The binder covers a mostly helical face of its target, the NifU C-terminal domain-containing protein from Candidatus Komeilibacteria, a member of a family that helps assemble iron–sulfur clusters. Greasy side chains run through this face with charged ones set among them, and a cysteine-bearing loop and part of a strand lie alongside. The binder is an antibody Fv, with a heavy and a light chain.

Every structure and every ranking below comes from computation; no measured affinity stands behind them.

Target: MKKKIESILARIRPALNFDGGDIELIKIDAKNRAVFIRFTGMCSHCSISEITLKHLVEREIKRSFPSIATIVAVS

Starting Fv: VH: EVQLQQSGAEIVRSGASVKLSCAASGFTIRRALIHWVKQRPEQGLEWIGWIVPLLDLEAYAPKFQGKATMTADTSSNTAYLQLSRLTSEDTAVYFCNGQRIFVKGGYIDYWGQGTTLTVSS VL: DVLMTQTPLSLPVSLGDQASISCRSSQSLVYESGTNVLEWYLQKPGQSPKLLIYKASNRFSGVPDRFSGSGSGTDFTLKISRVEAEDLGVYYCFQLVQLPATFGGGTKLEIK

Predicted structure:
């Protein structure tokens, strides 16, 4: 699971890096079916951007792991 | 100067299809979040969906699935909204909105001027 | 879908009055970091909508300080401390925390 999720994030990362952003996997909570990620390099008023990217990450992870209940973006 | 220039007013027969355009200048739509919004005469705003060309990401409101198709042409820096099987319910003003989703280059929230679509029988 | 309910539907005011517009969401708009992700837009007659407030309380660039947003969870308020003629139009709240994104029904700010 971890390696597949990392490969999913790796496909997204170049788009973020182009504009100075990044994404990292923080942890996988298998008991609560949750994946914790962090976005970096986001601007202070770009909450919509983070939410949009979270929707993308959620879509891609759930394609491989439909049992995942939630994606949590931590600060 | 950032600008979203939408195509001109359209009168189209019921049952036909139409493709509305939203041409950007002053920023690159490939890295933008593009929303499409519908406003029927004397009515409120209704979200159609959004597209992020760079990420191959889109979502539609359920009532527009099968009705609307959002695309982008990065070579012409233009986003498109195609509406199919037009009915009188599709008579509205259609707005595009462009937002920046990445850090570099500052925040953008710009609206096109809207395109009036009239569906005739 | 997240239902966004605005009150009042119409708000007649005199210039210089304070105006207060309510938006209630059917689900919490708190994003996981604790941020309330609620936007306010103004559509002046014959114009496109324009962003006023993001994250429930932050004024967008160029928005006068007479506009203020507040609230949390499901209950949000936009206030205008001294209404000016350029403030007339229809105000919409908007959320993108849950797809599909949804607008409130609108509040028309008008004279008298």
């Amino acid at each position: 699971m971890k390696k597949k999720i990392e490969s999913i994030l790796a496909r997204i990362r170049p788009a973020l890096n182009f504009d100075g952003g990044d994404i990292e996997l923080i942890k996988i909570d298998a008991k609560n079916r949750a994946v914790f990620i962090r976005f970096t390099g986001m601007c202070s008023h770009c909450s919509i951007s983070e939410i949009t990217l979270k929707h993308l990450v959620e879509r891609e992870i759930k394609r491989s792991f439909p049992s995942i209940a939630t994606i949590v973006a931590v600060s | 100067e950032v600008q979203l220039q939408q195509s001109g007013a359209e009168i189209v027969r019921s049952g036909a299809s139409v493709k509305l355009s939203c041409a950007a200048s002053g920023f690159t739509i490939r890295r933008a979040l593009i929303h499409w919004v519908k406003q029927r005469p004397e009515q409120g705003l209704e979200w159609i969906g959004w597209i992020v060309p760079l990420l191959d990401l889109e979502a539609y409101a359920p009532k527009f699935q099968g009705k609307a198709t959002m695309t982008a042409d990065t070579s012409s820096n233009t986003a498109y909204l195609q509406l199919s099987r037009l009915t009188s319910e599709d008579t509205a003003v259609y707005f595009c909105n462009g937002q920046r989703i990445f850090v570099k280059g500052g925040y953008i929230d710009y609206w096109g001027q809207g395109t009036t679509l009239t569906v005739s029988s | 879908d997240v239902l966004m309910t605005q009150t009042p539907l119409s708000l007649p005011v005199s210039l210089g009055d304070q105006a207060s517009i309510s938006c209630r969401s059917s689900q919490s708009l708190v994003y996981e970091s604790g941020t309330n992700v609620l936007e306010w837009y103004l559509q002046k007659p014959g114009q496109s909508p324009k962003l006023l407030i993001y994250k429930a309380s932050n004024r967008f660039s160029g928005v006068p300080d007479r506009f203020s947003g507040s609230g949390s969870g499901t209950d949000f308020t936009l206030k205008i401390s001294r209404v000016e003629a350029e403030d007339l139009g229809v105000y919409y709240c908007f959320q993108l925390v849950q797809l599909p994104a949804t607008f409130g029904g609108g509040t028309k700010l008008e004279i008298k």

Residues are numbered sequentially along each chain, not by an antibody scheme. In the starting model, heavy-chain L54, L55 and L57 in CDR-H2 pack against the target's A15, L56 and R59. Heavy-chain F102 in CDR-H3 reaches A15, L16 and D19. Light-chain E32 in CDR-L1 forms a salt bridge with the target's K54. Each variant below is compared with the incumbent, meaning the best-ranked design at that point.

### Heavy-chain L54->I, light-chain E39->K

This variant pairs L54->I in CDR-H2 with E39->K in CDR-L1, and it ranks lower than the incumbent, which stays. Before the change, heavy-chain L54 packs on the target's A15 and light-chain E39 on its I48. Neither replacement is placed with confidence in the new model. Losing two settled contacts may explain the drop, but the mutations cannot be told apart.

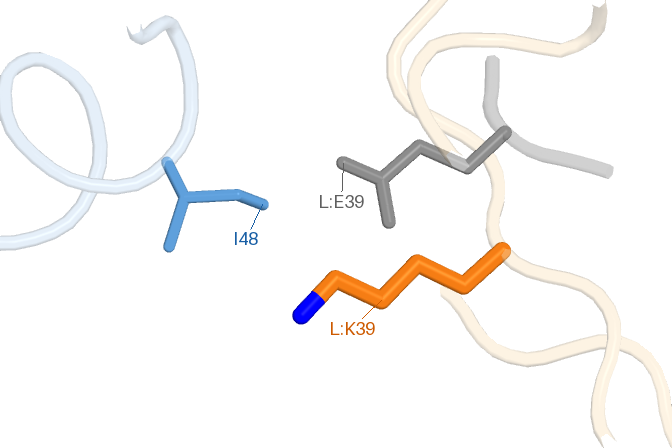
Light-chain E39->K near the target's I48, with the old side chain in gray, the new one in orange and the target in blue. Each close-up shows one of several predicted models, with close polar atoms joined by dashes; the text goes by what most predictions agree on, which may be fewer bonds.

### Heavy-chain L55->F, heavy-chain I101->P

Here L55->F in CDR-H2 joins I101->P in CDR-H3, and the ranking hardly moves, so the incumbent stays. F55 spreads from the target's L56 onto A15 and L53 as well. P101 keeps its backbone hydrogen bond to S49 and adds packing on I48. Meanwhile, heavy-chain Y107 and light-chain Y54 both let go of the target's H45. Gains in one place may simply be offset by losses in another.

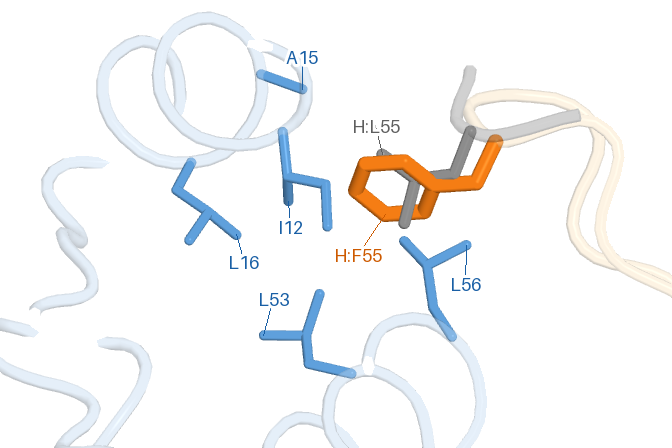
Heavy-chain L55->F beside the target's I12, A15, L16, L53 and L56.

### Heavy-chain E58->Q, light-chain Y54->N

With E58->Q in CDR-H2 and Y54->N in the light-chain framework, the variant is predicted to be tolerated, no better and no worse, and is not carried forward. Q58 gains a backbone hydrogen bond to the target's R59, while neighboring D56 loses its own. Light-chain Y54 packs on H45; the smaller, polar N54 instead hydrogen-bonds to that residue's backbone. One polar contact seems to stand in for the lost aromatic packing.

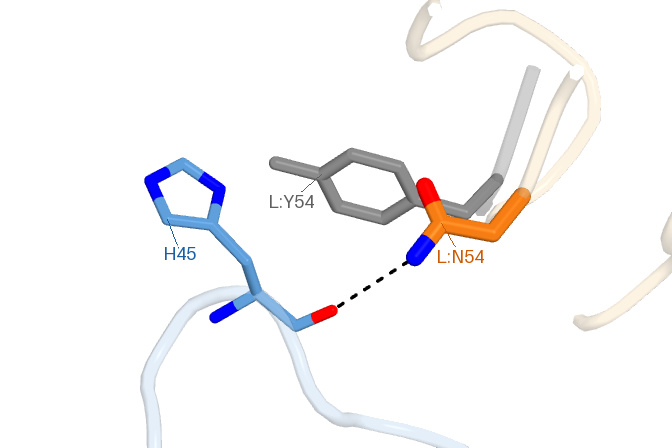
Light-chain Y54->N at the target's H45.

### Heavy-chain L57->F, light-chain E32->D

L57->F in CDR-H2 and E32->D in CDR-L1 together make a variant that ranks far higher, and it becomes the new incumbent. Heavy-chain L57 touches the target's L56 and R59; F57 holds both and adds T52 and H55. Light-chain D32 keeps the salt bridge with K54 and gains a hydrogen bond to the backbone of A73. The larger aromatic ring probably helps by covering more surface, though D32 may deserve part of the credit.

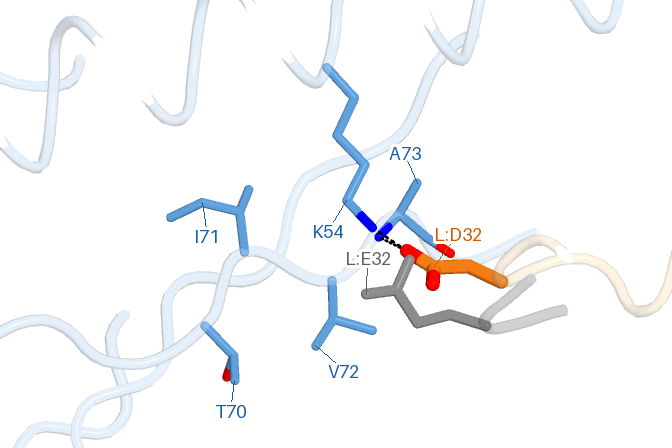
Light-chain E32->D near the target's K54, T70, I71, V72 and A73.

### Heavy-chain Q99->E, heavy-chain I101->L

Both mutations, Q99->E and I101->L, fall in CDR-H3, and the modelled interface deteriorates; the incumbent holds. Q99 only grazes the target's I48, whereas E99 packs on it. L101 still packs on S49 but gives up the backbone hydrogen bond that I101 makes there. Placing a negative charge against a greasy isoleucine is a plausible cost, and the lost hydrogen bond is another.

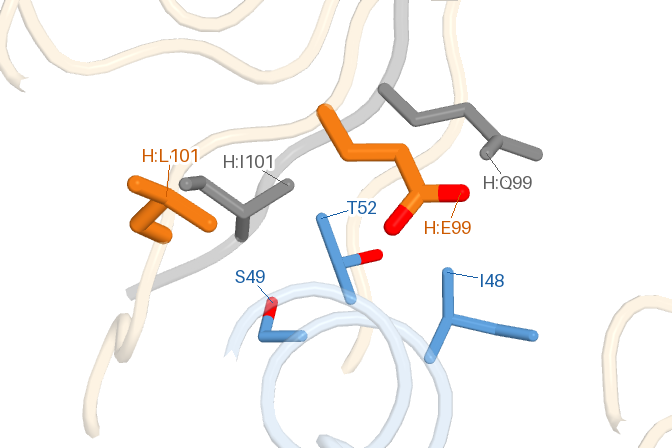
Heavy-chain I101->L and Q99->E near the target's I48, S49 and T52.

### Heavy-chain F102->I, heavy-chain V103->P

Next come two neighbors in CDR-H3, F102->I and V103->P. This variant underperforms in silico, and the incumbent is kept. F102 packs on the target's A15 and D19, but I102 reaches only D19. V103 sits against D19 and M42, while P103 shifts to C46. The smaller, non-aromatic side chain at 102 may leave A15 uncovered, although the result belongs to the pair.

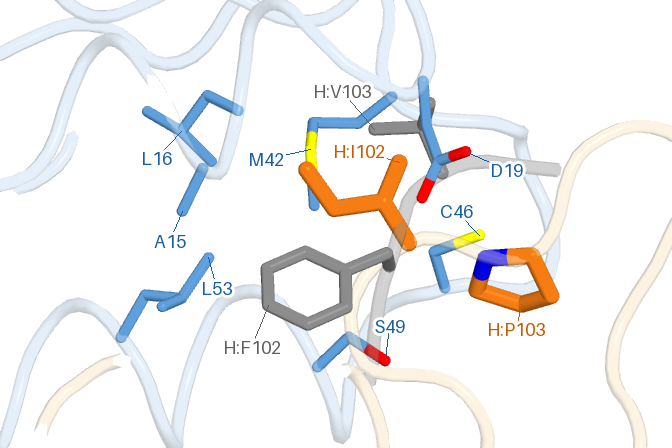
Heavy-chain F102->I and V103->P near the target's A15, L16, D19, M42, C46, S49 and L53.

### Heavy-chain F57->I, light-chain D32->E

F57->I in CDR-H2 is combined with D32->E in CDR-L1, and the pair is predicted to be severely damaging. The incumbent keeps F57 and D32. I57 packs on the target's L56 alone, losing T52, H55 and R59. E32 retains the salt bridge with K54 but not the hydrogen bond to the backbone of A73. With the charge pair intact, the reduced packing at 57 is a likely contributor.

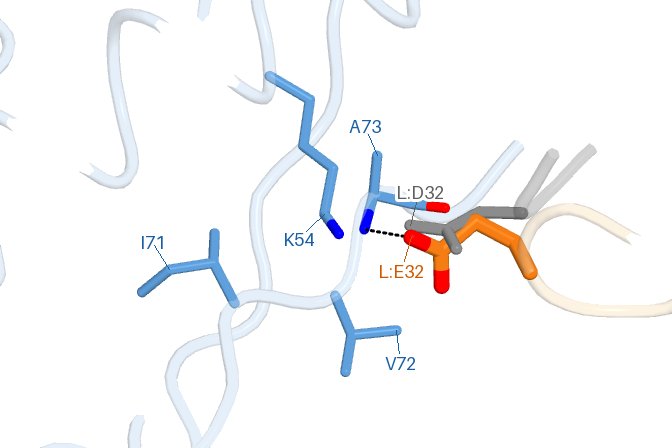
Light-chain D32->E near the target's K54, I71, V72 and A73.

### Light-chain Y31->R, light-chain L96->H

The light chain takes both changes this time, Y31->R in CDR-L1 and L96->H in CDR-L3, and the variant is expected to be a weaker binder. It is set aside. R31 forms a salt bridge with the target's E50, yet its positive charge also lies close to K54. H96 keeps packing on I51 but loses I48 and the backbone hydrogen bond to H55. Repulsion from K54 may undercut what the new salt bridge offers.

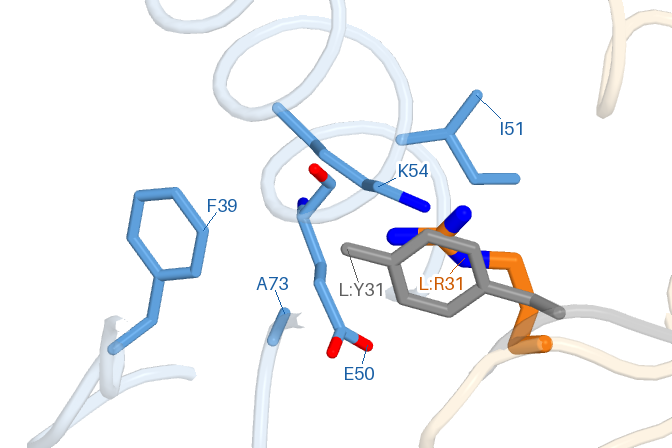
Light-chain Y31->R near the target's F39, E50, I51, K54 and A73.

### Heavy-chain L55->V, light-chain L96->S

L55->V in CDR-H2 and L96->S in CDR-L3 leave the ranking essentially level, and the incumbent stays in place. The smaller V55 still packs on the target's L56 but drops I12. S96 gives up its packing on I48 and I51 while keeping the backbone hydrogen bond to H55. The contacts that remain appear to be enough for the prediction to hold steady.

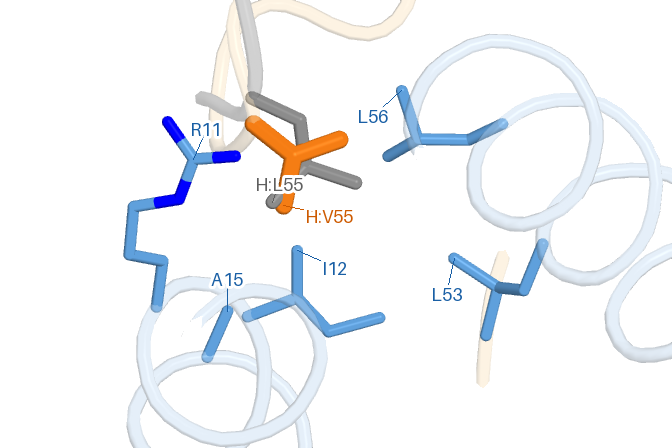
Heavy-chain L55->V beside the target's R11, I12, A15, L53 and L56.

### Heavy-chain L55->M, light-chain V97->T

A variant carrying L55->M in CDR-H2 and V97->T in CDR-L3 ranks lower, so neither mutation is kept. Locally, little changes: M55 packs on the target's I12 and L56 just as L55 does, and T97 preserves the backbone hydrogen bond to H55. Elsewhere, heavy-chain F57 loses T52 and light-chain L96 loses I48. These contacts do not clearly explain why the prediction falls.

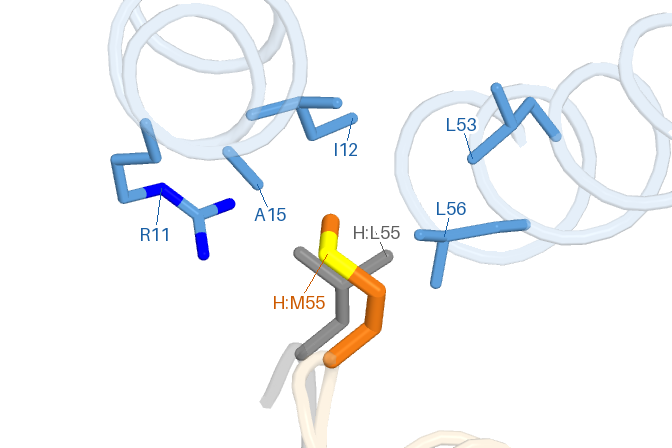
Heavy-chain L55->M beside the target's R11, I12, A15, L53 and L56.

### Heavy-chain Y107->T, light-chain L99->Y

Y107->T in CDR-H3 and L99->Y in CDR-L3 give a variant that is predicted to be damaging, and the incumbent remains. T107 packs on the target's H45 rather than I48. Y99 merely grazes H55 and R59, where L99 packs firmly on H55. Heavy-chain I101 also loses its backbone hydrogen bond to S49. The weakened light-chain contact with H55 may be part of the reason.

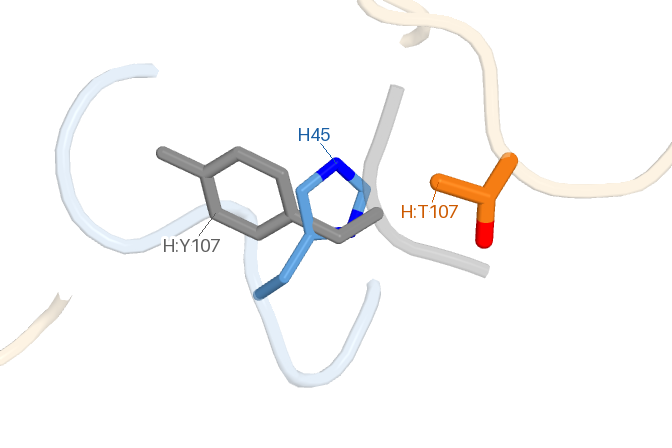
Heavy-chain Y107->T near the target's H45, with the old binder laid onto the new pose.

### Heavy-chain V103->I, light-chain L99->E

When V103->I in CDR-H3 meets L99->E in CDR-L3, the variant ranks far lower and goes no further. I103 trades the target's D19 for G41 and C43 while holding M42, and E99 still packs on H55. The larger losses lie elsewhere: heavy-chain W50 comes away from H55, and F57 from both T52 and H55. That lost aromatic packing probably matters, but neither mutation can be singled out as the cause.

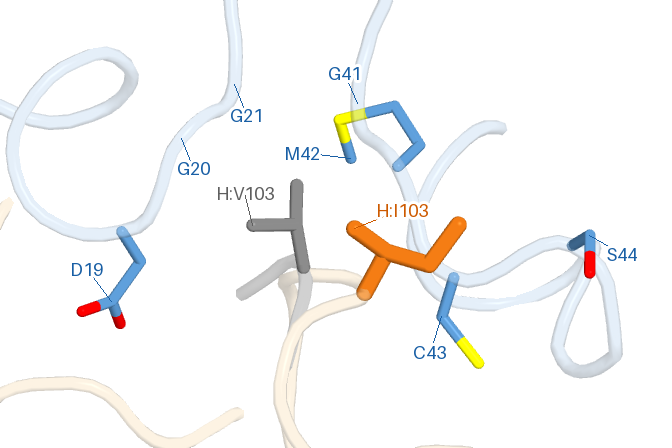
Heavy-chain V103->I near the target's D19, G20, G21, G41, M42, C43 and S44.

### Heavy-chain V103->P, light-chain S33->T

V103->P in CDR-H3 and S33->T in CDR-L1 produce a variant that outperforms the incumbent in silico and replaces it. P103 packs on the target's L16 as well as D19 and M42. Light-chain S33 has no steady contact, whereas the slightly larger T33 packs on S75. Heavy-chain R31 also gains a hydrogen bond to the backbone of A15. This extra contact fits the better ranking, without showing which mutation drives it.

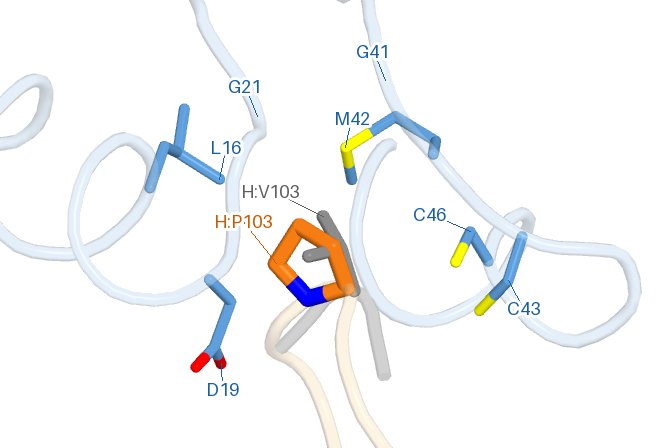
Heavy-chain V103->P near the target's L16, D19, G21, G41, M42, C43 and C46.

### Heavy-chain L33->I, light-chain L99->F

Pairing L33->I in CDR-H1 with L99->F in CDR-L3 makes the modelled interface deteriorate, and the incumbent is retained. I33 keeps the target's T52 and adds S49, but F99 barely meets H55. Heavy-chain F57 also loses H55, and R31 its hydrogen bond to the backbone of A15. Thinner packing around H55 is a reasonable suspect.

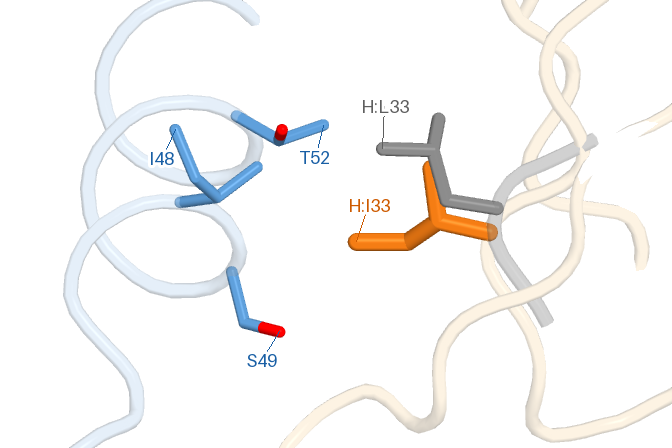
Heavy-chain L33->I near the target's I48, S49 and T52.

### Heavy-chain I101->L, heavy-chain F102->I

I101->L and F102->I, adjacent in CDR-H3, yield a variant that is expected to be a weaker binder; the incumbent stands. L101 keeps the backbone hydrogen bond to the target's S49 but loses its packing on S49 and T52. I102 actually touches more than F102 does, adding L16 and D19 to A15. Heavy-chain R31, however, loses its salt bridge with D19, and the loss of that charge pairing may outweigh the new packing.

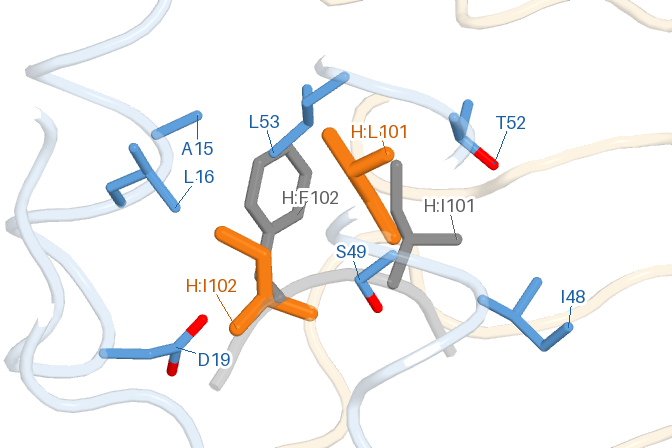
Heavy-chain F102->I and I101->L near the target's A15, L16, D19, I48, S49, T52 and L53.

### Heavy-chain L55->F, heavy-chain Q99->E

L55->F in CDR-H2 and Q99->E in CDR-H3 form a variant that ranks lower, leaving the incumbent unchanged. F55 packs broadly, on the target's I12, A15, L53 and L56, where L55 meets only L56. E99 barely meets I48, as Q99 does, and heavy-chain E58 loses its backbone hydrogen bond to R59. The added negative charge beside I48 may be unhelpful, but the contacts leave the cause open.

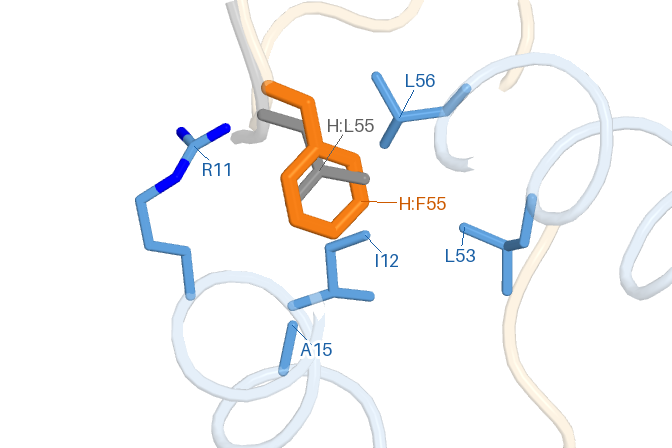
Heavy-chain L55->F beside the target's R11, I12, A15, L53 and L56.

### The best design

The last incumbent is the overall best, and it is predicted to rank far above the start. It carries heavy-chain L57->F and V103->P with light-chain E32->D and S33->T.

Final Fv: VH: EVQLQQSGAEIVRSGASVKLSCAASGFTIRRALIHWVKQRPEQGLEWIGWIVPLLDFEAYAPKFQGKATMTADTSSNTAYLQLSRLTSEDTAVYFCNGQRIFPKGGYIDYWGQGTTLTVSS VL: DVLMTQTPLSLPVSLGDQASISCRSSQSLVYDTGTNVLEWYLQKPGQSPKLLIYKASNRFSGVPDRFSGSGSGTDFTLKISRVEAEDLGVYYCFQLVQLPATFGGGTKLEIK

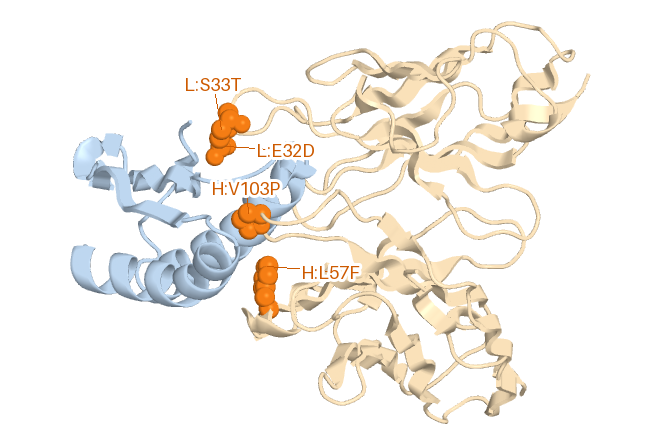
The whole final complex, with the target in pale blue, the binder in pale orange and the side chains that differ from the start as orange spheres.

### What this target wants from a binder

The predictions favor a broad aromatic side chain at heavy-chain 57, where phenylalanine covers the target's T52, H55, L56 and R59. Light-chain 32 wants a negative charge facing K54. Aspartate appears in the better-ranked designs, but it always changed together with position 57, so its own share is unknown.

In CDR-H3, phenylalanine at heavy-chain 102 is the safer choice, since both variants with isoleucine there rank lower, each with a second mutation. Proline at 103 looks favorable beside F102 and light-chain T33, yet it also appears in a lower-ranked variant. Glutamate at 99 is best avoided, having featured in two declines.

Light-chain 99 favors leucine against H55: tyrosine, phenylalanine and glutamate all appear in lower-ranked variants, again never alone. Heavy-chain 55 seems more forgiving, and a larger side chain there brings more contacts without a better ranking. For the next design, the predictions favor keeping the packing around H55 and the charge pairs with K54 and D19, and testing mutations singly to settle what these pairs leave open.